# Questions on a helical minibinder for a CENP-V/GFA domain protein

## The starting pose

The target is a CENP-V/GFA domain-containing protein from Pseudomonadota, and the binder is an 89-residue helical minibinder. Every structure and every change in binding described here comes from a computational model that scores predicted interfaces; nothing has been measured.

Target sequence: MEAFGNELAGGCHCGNIRYRLQTGKSPAELPLRSCRCSFCRRIGARYTADPEGALRIGIADPAAVSRYRFASGVVDFLVCRRCGGMPAALTGIDGRTFGIVNANTLQTPLEGDAPVVDFSAETPEAGRERRRRTWIGRVTLPEGMEAPG

Starting binder sequence: MKKEKEKYAKLFMEEYGDLMNEAMKSAKKRGATAKKVLNLFEIFADFAEDFVKEEAKKYSRKEMKEIWNYILDKVLERILEFIKKNYLN

This is the structural model for those sequences.
């Protein structure tokens, strides 16, 4: 799987949730930002994605994964109940799955600033459009896992 | 390469052995068939590939593949032992 030139692996600390991000961008070129919302702030997540990339998620024990949702419930945060990590989040838009990666869970650290971004003023439609354009648009989920919403 | 393959398989099993055991037990508890439990092999094969690329990257591609294959043999052996003990007796 080297169609994009780079493949970055990562996951939660215990390995129950792992992923591979395929991207044509080097680690230095990947965007990095933090979300101001109270959940993301509390877990310290820094997010990265490549809209033209591909994300493959593997889960060893799906019974130990929580799909956490809050507020509007349009984003599923994948939380490992074994070790507490949150390596990735998913959303469904027009029958397609989009994903974003918590860069703190990459095996190879991303360096650089992660500016805090505040999305609280967005309408639901504006948020969906932003995610459609900026999140990873090709996501492969484990067999039997329901696509997000 | 025999000593190196054994080293990395030991490290892999130290890192992921508990997860493997728990995942297999969880699957059985949820009513999974032996075939479904065996599907964990593909998942841990991917994990082993990621592990080798990160931990054994100083070796050539051929050598990394040899290490990876050895780990796969150990992963399969453990899954088959679980199936034998939990589905065939």
């Amino acid at each position: 799987m080297e169609a994009f030139g780079n493949e970055l692996a990562g996951g939660c600390h215990c390995g129950n949730i792992r992923y591979r991000l395929q991207t044509g961008k080097s680690p230095a070129e990947l965007p990095l930002r933090s979300c101001r919302c109270s959940f993301c702030r509390r877990i310290g997540a820094r997010y990265t994605a490549d809209p033209e990339g591909a994300l493959r998620i593997g889960i060893a024990d799906p019974a130990a994964v929580s799909r956490y949702r809050f507020a509007s419930g349009v984003v599923d945060f994948l939380v490992c109940r074994r070790c507490g990590g949150m390596p990735a989040a998913l959303t469904g838009i027009d029958g397609r799955t989009f994903g974003i990666v918590n860069a703190n869970t990459l095996q190879t650290p991303l360096e650089g600033d992660a500016p805090v971004v505040d999305f609280s003023a967005e309408t639901p439609e504006a948020g969906r459009e932003r995610r459609r354009r900026t999140w990873i648009g090709r996501v492969t989920l484990p067999e039997g896992m329901e696509a997000p919403g | 390469m025999k000593k190196e393959k054994e080293k990395y398989a030991k490290l892999f099993m130290e890192e992921y052995g508990d997860l493997m055991n728990e995942a297999m037990k969880s699957a059985k508890k949820r009513g999974a068939t032996a075939k479904k439990v065996l599907n964990l092999f593909e998942i841990f094969a991917d994990f082993a590939e990621d592990f080798v690329k990160e931990e054994a990257k100083k070796y050539s591609r051929k050598e990394m593949k040899e290490i990876w294959n050895y780990i796969l043999d150990k992963v399969l052996e453990r899954i088959l032992e679980f199936i034998k003990k939990n589905y065939l007796n």

In the predicted complex, helices 1 and 2 of the binder carry the contacts. On helix 1, L19 rests against the target's G15, N16, A60 and R82, E22 pairs with target R82, and R30 pairs with target D61. On helix 2, L40, I43 and F44 cover target A60, while D46, E49 and D50 face the positively charged R18 and R20 on the target's strands. F47 also lies against target R18.

Each question below changes the incumbent, the best design so far. A variant replaces it only if predicted to bind better.

## Helices 1 and 2 around target A60 and D61

Would you expect R30I + I43M + F44E to help this binder engage the target? In the incumbent, R30 on helix 1 forms a salt bridge with target D61 and touches P62. On helix 2, I43 covers target I59 and A60, and F44 covers A60.

Prediction: No, it should hinder engagement severely, and the incumbent stays. The model finds no settled placement for this variant, so there are no new contacts to read. One likely contributor is F44E, which puts a charge where an aromatic ring met a small apolar alanine, but the three mutations cannot be separated.

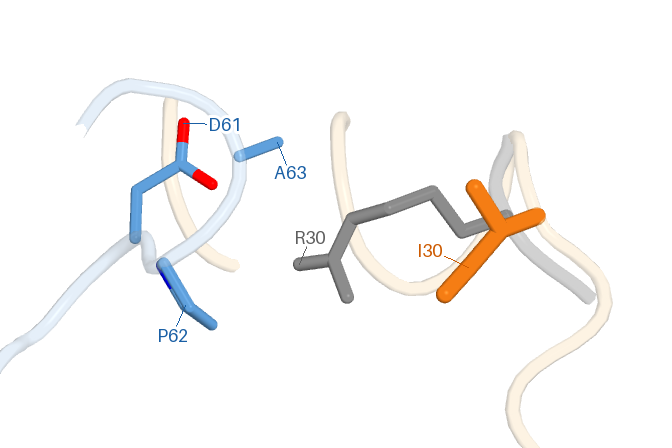
R30I, with the new side chain (orange) laid onto the earlier design's pose beside the old one (gray), near target D61, P62 and A63 (blue). Here and below, any dashes link polar atoms that lie close in one sampled model; only those that persist from model to model count as bonds in the text.

Categorise R30L + L40Y + E49G: affinity-enhancing, affinity-reducing, or affinity-neutral. R30 holds its salt bridge to target D61, L40 on helix 2 sits on target A60, and E49, further along helix 2, pairs with target R20.

Prediction: Affinity-reducing, by a wide margin; the incumbent is kept. Again no reliable pose emerges. Two of the mutations remove a charge that had an opposite partner on the target, which probably matters, though the share of each is unknown.

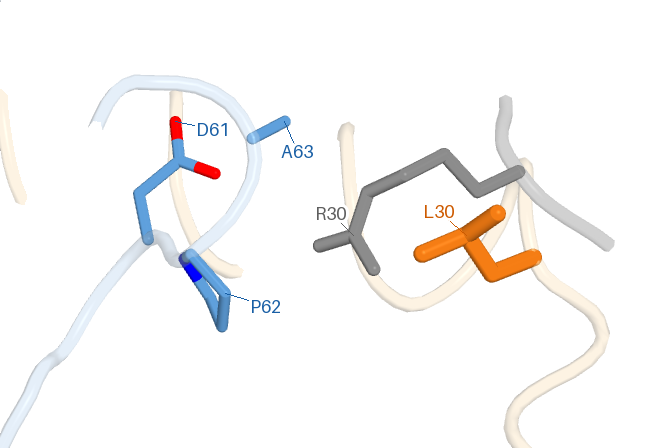
R30L near target D61, P62 and A63.

Does E22S + L40S + F47W reduce the binder's affinity for the target? E22 on helix 1 forms a salt bridge with target R82, L40 covers target A60, and F47 on helix 2 lies against target R18.

Prediction: Yes, it reduces it greatly, and the incumbent does not change. The model cannot place this variant with confidence either. L40S swaps an apolar side chain for a small polar one against an alanine, a plausible part of the loss, but nothing here isolates it.

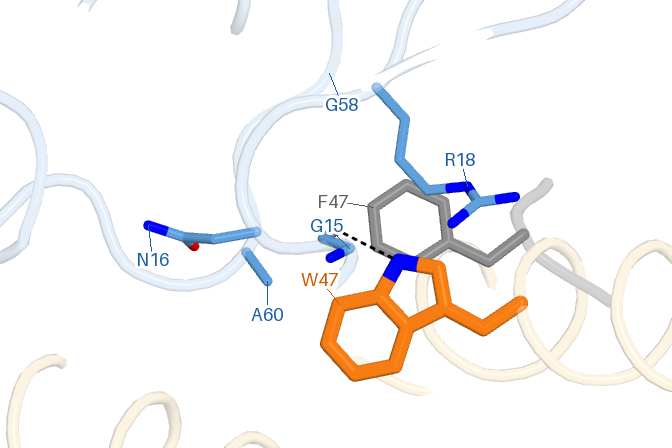
F47W near target G15, N16, R18, G58 and A60.

## The middle of helix 2

How would you characterise the impact of I43V + D46M + K58Q on the bound state? I43 covers target I59 and A60. D46 has a salt bridge to target R20, and its backbone also hydrogen-bonds to R20. K58, in a loop, has no steady contact with the target.

Prediction: The bound state is stabilised, and this variant becomes the incumbent. V43 now touches only A60. M46 keeps the backbone hydrogen bond and lies against both R20 and R56 of the target. Elsewhere, E54 gains a hydrogen bond to target Q107. Perhaps methionine's long apolar side chain makes up for the lost charge by covering the carbon-rich parts of two arginines. Credit belongs to the set, not to any one mutation.

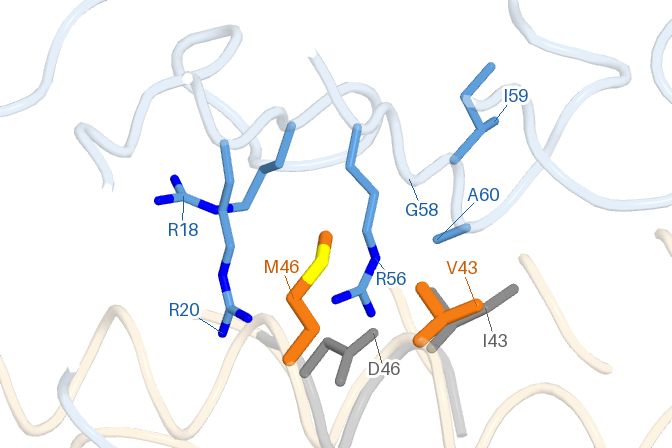
D46M and I43V near target R18, R20, R56, G58, I59 and A60.

Would you expect N39E + W68Y to help this binder engage the target? N39, near the start of helix 2, has no steady contact, while W68 on helix 3 rests on target A3 and F4.

Prediction: No, engagement seems unaffected, so the incumbent stays. E39 ends up close to target E143, which carries the same charge. Y68 still meets F4 but no longer A3, and E54 loses Q107. The repulsion expected between two glutamates could be cancelling some benefit from elsewhere, but this pair cannot show that.

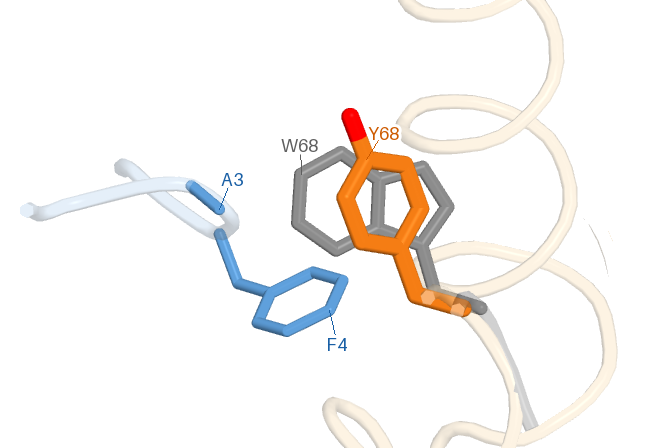
W68Y near target A3 and F4.

Categorise L19F + R30K + E49A: affinity-enhancing, affinity-reducing, or affinity-neutral. L19 on helix 1 touches target G15, N16, A60 and R82. R30 pairs with D61 and touches P62 and A63. E49 now does several jobs: it pairs with target R20, hydrogen-bonds to the backbone of F4, and touches A3 and F4.

Prediction: Affinity-reducing, by a wide margin; the incumbent holds. No dependable pose results. Alanine can supply neither the charge nor the hydrogen bond of E49, so E49A is a reasonable suspect among the three.

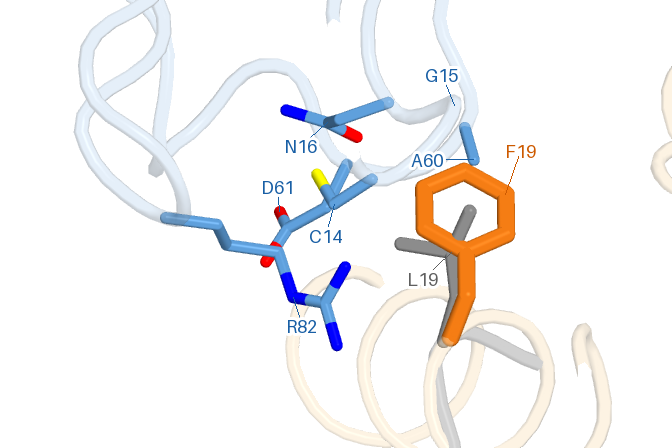
L19F, laid onto the earlier design's pose, near target C14, G15, N16, A60, D61 and R82.

## From target G15 and R82 across to Q107

Does E22T + F47N reduce the binder's affinity for the target? E22 pairs with target R82 from helix 1, and F47 on helix 2 covers target R18 and G58.

Prediction: No, it raises it, and this variant is the new incumbent. T22 makes only glancing contact with D61 and R82. The side chain of N47 hydrogen-bonds to the backbone of target G15 and touches G15 and R18. N39 gains a hydrogen bond to target E143, and V43 now reaches R18 and G58, although E54 loses Q107. The likely gain is that asparagine offers a polar group that phenylalanine lacks, but the two mutations were made together.

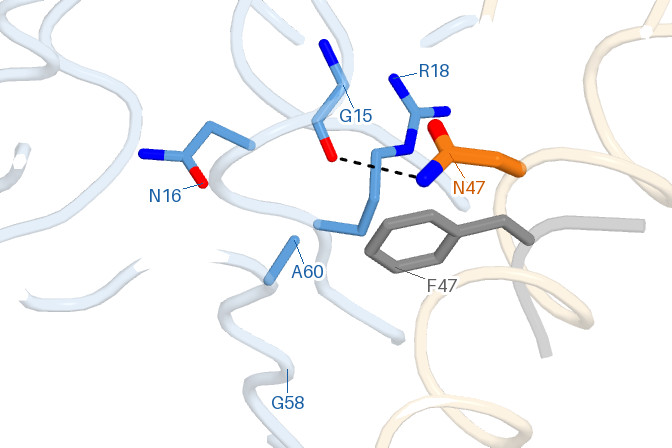
F47N near target G15, N16, R18, G58 and A60.

How would you characterise the impact of D18M + D50E on the bound state? D18 on helix 1 has a salt bridge to target R82. D50 on helix 2 pairs with target R18 and R20, touches R18 and Q107, and hydrogen-bonds to Q107 through its backbone.

Prediction: The bound state is strongly destabilised, and the incumbent remains. M18 has no steady contact. E50 still touches R18 and Q107, but its salt bridges and backbone hydrogen bond are gone, as is the backbone bond from M46 to R20. Glutamate has the same charge as aspartate but is longer, so size may matter here as well as charge.

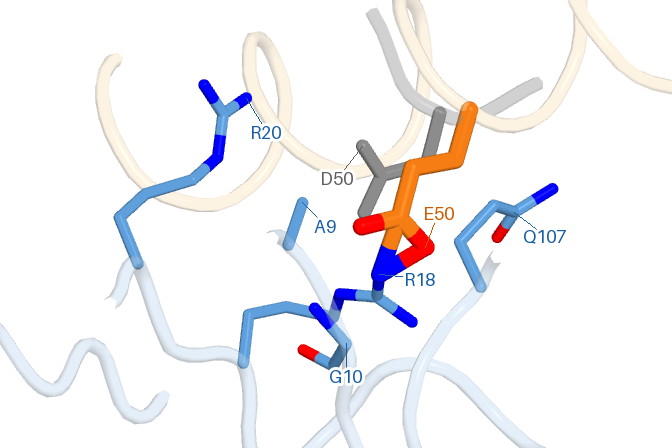
D50E near target A9, G10, R18, R20 and Q107.

Would you expect L19I + E54D to help this binder engage the target? L19 touches target G15, N16, A60 and R82, and E54, late in helix 2, just grazes target Q107.

Prediction: No, it should hinder engagement, and the incumbent stays. I19 loses G15 but keeps its other three contacts. D54 gains a hydrogen bond to Q107, and N47 gains one to R18, while F44 leaves A60 and E49 leaves A3. Isoleucine is as apolar as leucine but branches differently, so the fit on helix 1 may be poorer.

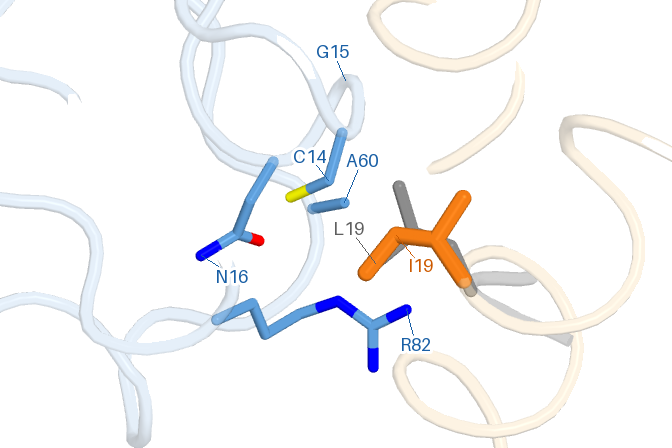
L19I near target C14, G15, N16, A60 and R82.

Categorise R30Q + E42Y + E49D: affinity-enhancing, affinity-reducing, or affinity-neutral. In this incumbent R30 touches target P62, E42 on helix 2 pairs with target R56, and E49 pairs with R20 while touching A3 and F4.

Prediction: Affinity-reducing, and the incumbent is kept. Q30 and Y42 have no steady contacts. D49 keeps the R20 salt bridge but, being shorter, no longer touches A3 or F4. V43 also loses R18, and K53 loses F4. Tyrosine has no charge to offer R56, one probable cost among several.

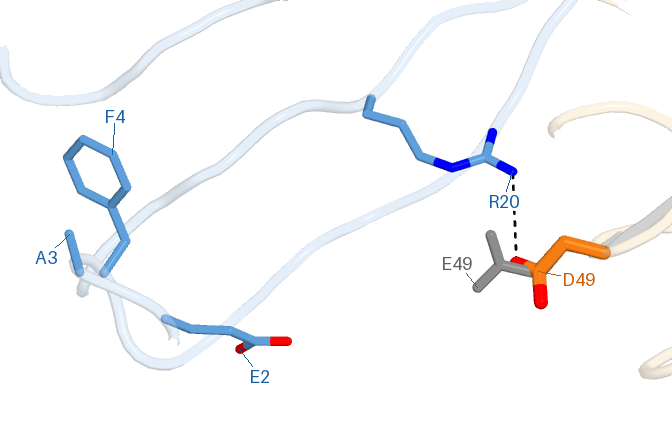
E49D near target E2, A3, F4 and R20.

Does V43I + D50G + E54Q reduce the binder's affinity for the target? V43 covers target R18, G58, I59 and A60. D50 pairs with R18 and R20 and touches Q107, and E54 grazes Q107.

Prediction: Yes, it reduces it, so the incumbent does not change. I43 loses I59, G50 keeps only its backbone hydrogen bond to Q107, and Q54 still grazes that residue. M46 gains Y19 but loses R56 and its backbone bond to R20. Glycine has no side chain with which to pair with the arginines, which probably accounts for part of the drop.

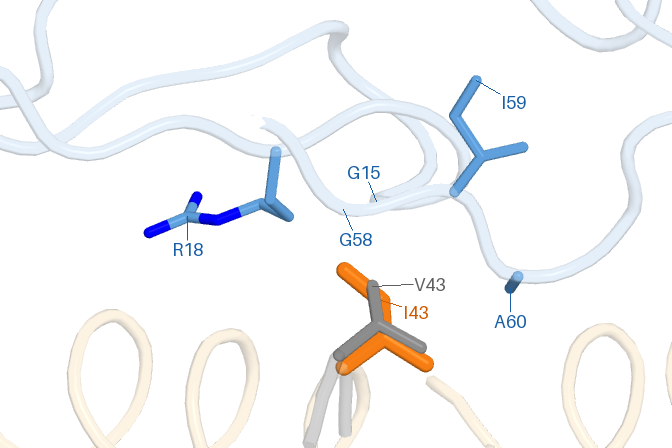
V43I near target G15, R18, G58, I59 and A60.

## Helix 2 over the strands, and the F4 edge

How would you characterise the impact of N39Y + V43W + N47D on the bound state? N39 hydrogen-bonds to target E143. V43 covers R18, G58, I59 and A60, and N47 hydrogen-bonds to the backbone of G15.

Prediction: The bound state is strongly destabilised, and the incumbent stays. The model settles on no pose. Tryptophan is far larger than valine and may not fit at position 43, though the other two mutations could also contribute.

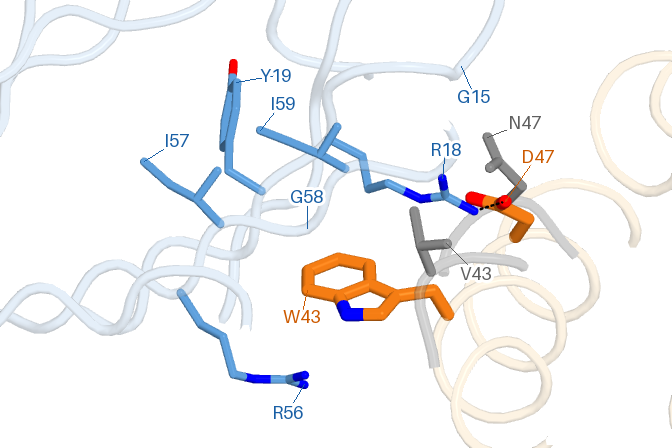
V43W and N47D near target G15, R18, Y19, R56, I57, G58 and I59.

Would you expect E42W + D50Q to help this binder engage the target? E42 pairs with target R56, and D50 pairs with R18 and R20.

Prediction: No, it should hinder engagement badly; the incumbent remains. W42 only brushes R56. Q50 hydrogen-bonds to R18 and keeps its contacts with Q107, but has no salt bridge. V43 loses R18, and M46 loses R56 and its backbone bond to R20. Both mutations remove a negative charge facing arginines, a likely common cause.

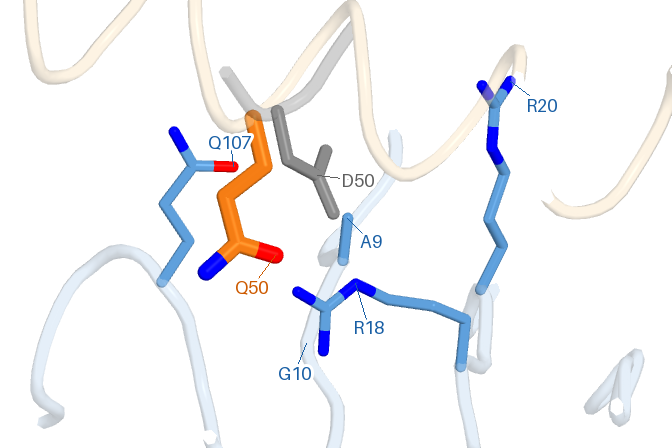
D50Q near target A9, G10, R18, R20 and Q107.

Categorise N39F + E49L + K65H: affinity-enhancing, affinity-reducing, or affinity-neutral. N39 hydrogen-bonds to target E143, E49 pairs with R20 and touches A3 and F4, and K65 on helix 3 skims F4.

Prediction: Affinity-reducing, by a wide margin, so the incumbent is kept. F39 and L49 make only faint contact with those partners, and H65 makes none that lasts. Leucine cannot form a salt bridge with R20, which likely hurts, but the mutations remain entangled.

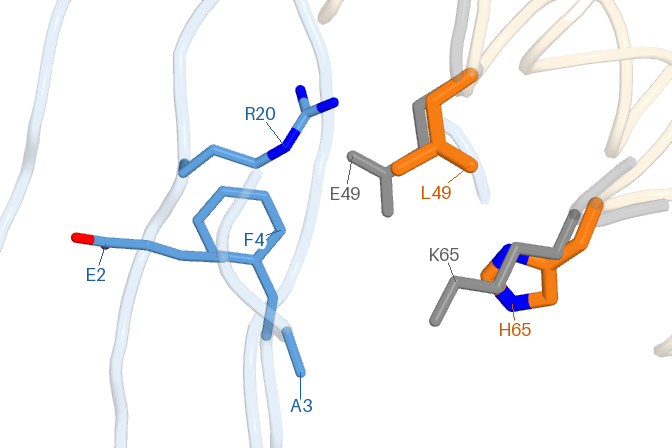
E49L and K65H near target E2, A3, F4 and R20.

## Helix 3 beside target F4

Does W68Y, on its own, reduce the binder's affinity for the target? W68 rests on target A3 and F4.

Prediction: No, it raises it, and this variant becomes the incumbent. Y68 touches the same two residues. Around it, V52 and K65 now meet F4, and the side chain of R61 hydrogen-bonds to the F4 backbone. A smaller aromatic ring may leave its neighbours more room. Here the gain belongs to a single mutation. The same change had no clear effect alongside N39E, which may have masked it, although the rest of the design also differed then.

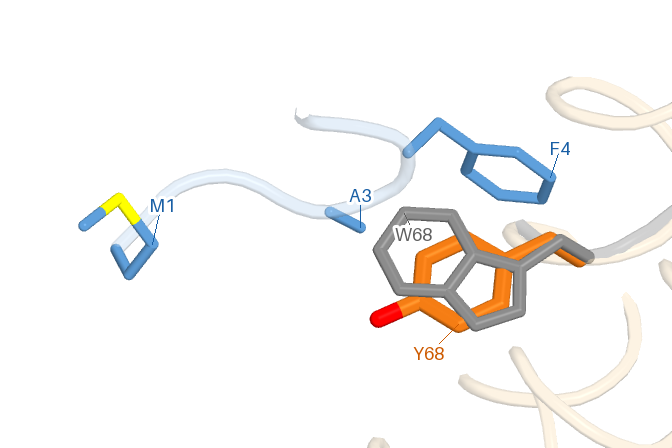
W68Y near target M1, A3 and F4.

## Helix 2 against the target's arginines

How would you characterise the impact of D18N + M46K + E49I on the bound state? D18 pairs with target R82. M46 lies against R18, R20 and R56, with a backbone hydrogen bond to R20. E49 pairs with R20 and hydrogen-bonds to the F4 backbone.

Prediction: The bound state is strongly destabilised, and the incumbent stays. No trustworthy pose is found. M46K places a positive charge among three arginines, and repulsion is a likely contributor, alongside the two lost negative charges.

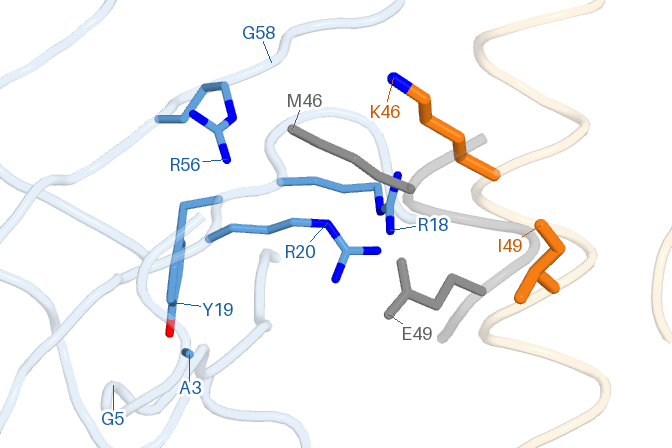
M46K and E49I near target A3, G5, R18, Y19, R20, R56 and G58.

Would you expect E42D + E49L to help this binder engage the target? E42 pairs with target R56, while E49 pairs with R20 and holds the F4 edge.

Prediction: No, it should hinder engagement, and the incumbent is unchanged. D42 has no steady contact, and L49 barely meets R20. V52 and R61 lose F4, and Y68 loses A3. Aspartate keeps the charge of E42 but is shorter, so it may not reach R56.

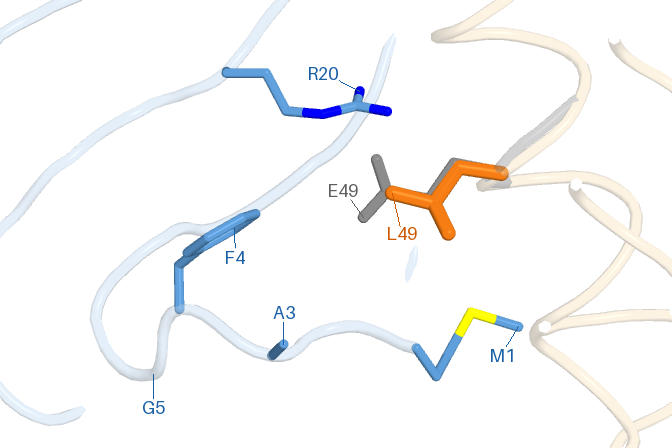
E49L near target M1, A3, F4, G5 and R20.

Categorise R30N + M46D + R61K: affinity-enhancing, affinity-reducing, or affinity-neutral. R30 pairs with target D61, M46 lies against R18, R20 and R56, and R61 on helix 3 hydrogen-bonds to the F4 backbone.

Prediction: Affinity-reducing, by a wide margin, and the incumbent stands. N30 has no steady contact and K61 only grazes F4. D46 gains salt bridges to R20 and R56, yet N39 loses E143, and V43 loses R18 and G58. The new salt bridges make the size of the drop hard to explain from contacts alone; losing the R30 charge opposite D61 may be part of it.

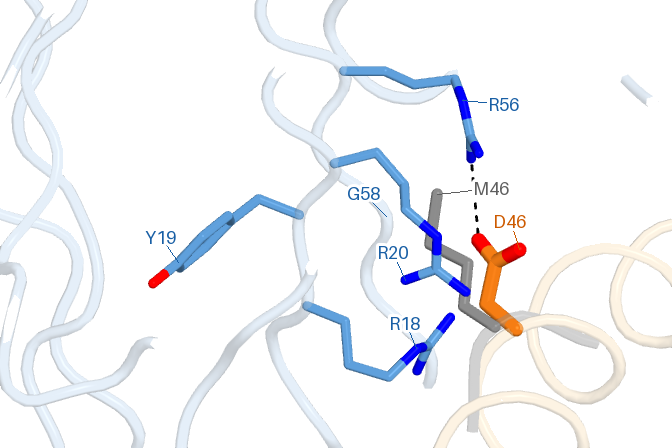
M46D near target R18, Y19, R20, R56 and G58.

## The best design and what this target wants

The best design is the W68Y variant, which also carries E22T, I43V, D46M, F47N and K58Q. It is predicted to bind far better than the starting design.

Final binder sequence: MKKEKEKYAKLFMEEYGDLMNTAMKSAKKRGATAKKVLNLFEVFAMNAEDFVKEEAKQYSRKEMKEIYNYILDKVLERILEFIKKNYLN

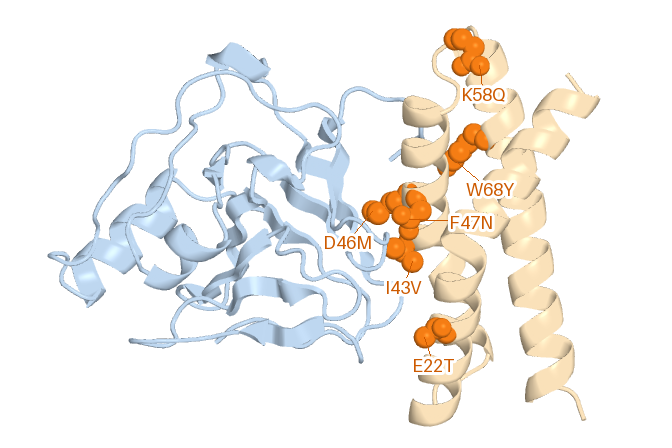
The whole final complex, target pale blue and binder pale orange, with the side chains that differ from the start shown as orange spheres.

The predictions favor negative side chains on helix 2 facing the target's arginines: E42 toward R56, E49 toward R20, and D50 toward R18 and R20. Every replacement tried at these positions came with a predicted loss, even those that kept the charge but changed the length. All were made alongside other mutations, so the cost of each is uncertain. On helix 1, the same caution applies to D18 opposite R82 and R30 opposite D61.

Not every position near an arginine wants a charge. At 46, methionine arrived in an improved set, while lysine and a return to aspartate both came in sets that fell far behind.

Near target A60, the predictions favor apolar side chains of modest size: L19, L40, V43 and F44. Polar, charged or bulkier replacements there all came in losing sets, and so did some close apolar relatives, which suggests that shape counts too. At 47, asparagine suits the G15 backbone, while tryptophan and aspartate appeared only in losing sets.

Beside target F4, the clearest single lesson is tyrosine at 68, in the company of V52, K53, R61, M64 and K65. What to avoid, on these predictions, is removing the charges opposite R18, R20, R56 and D61, adding positive charge among the arginines, or crowding position 43 with a large ring.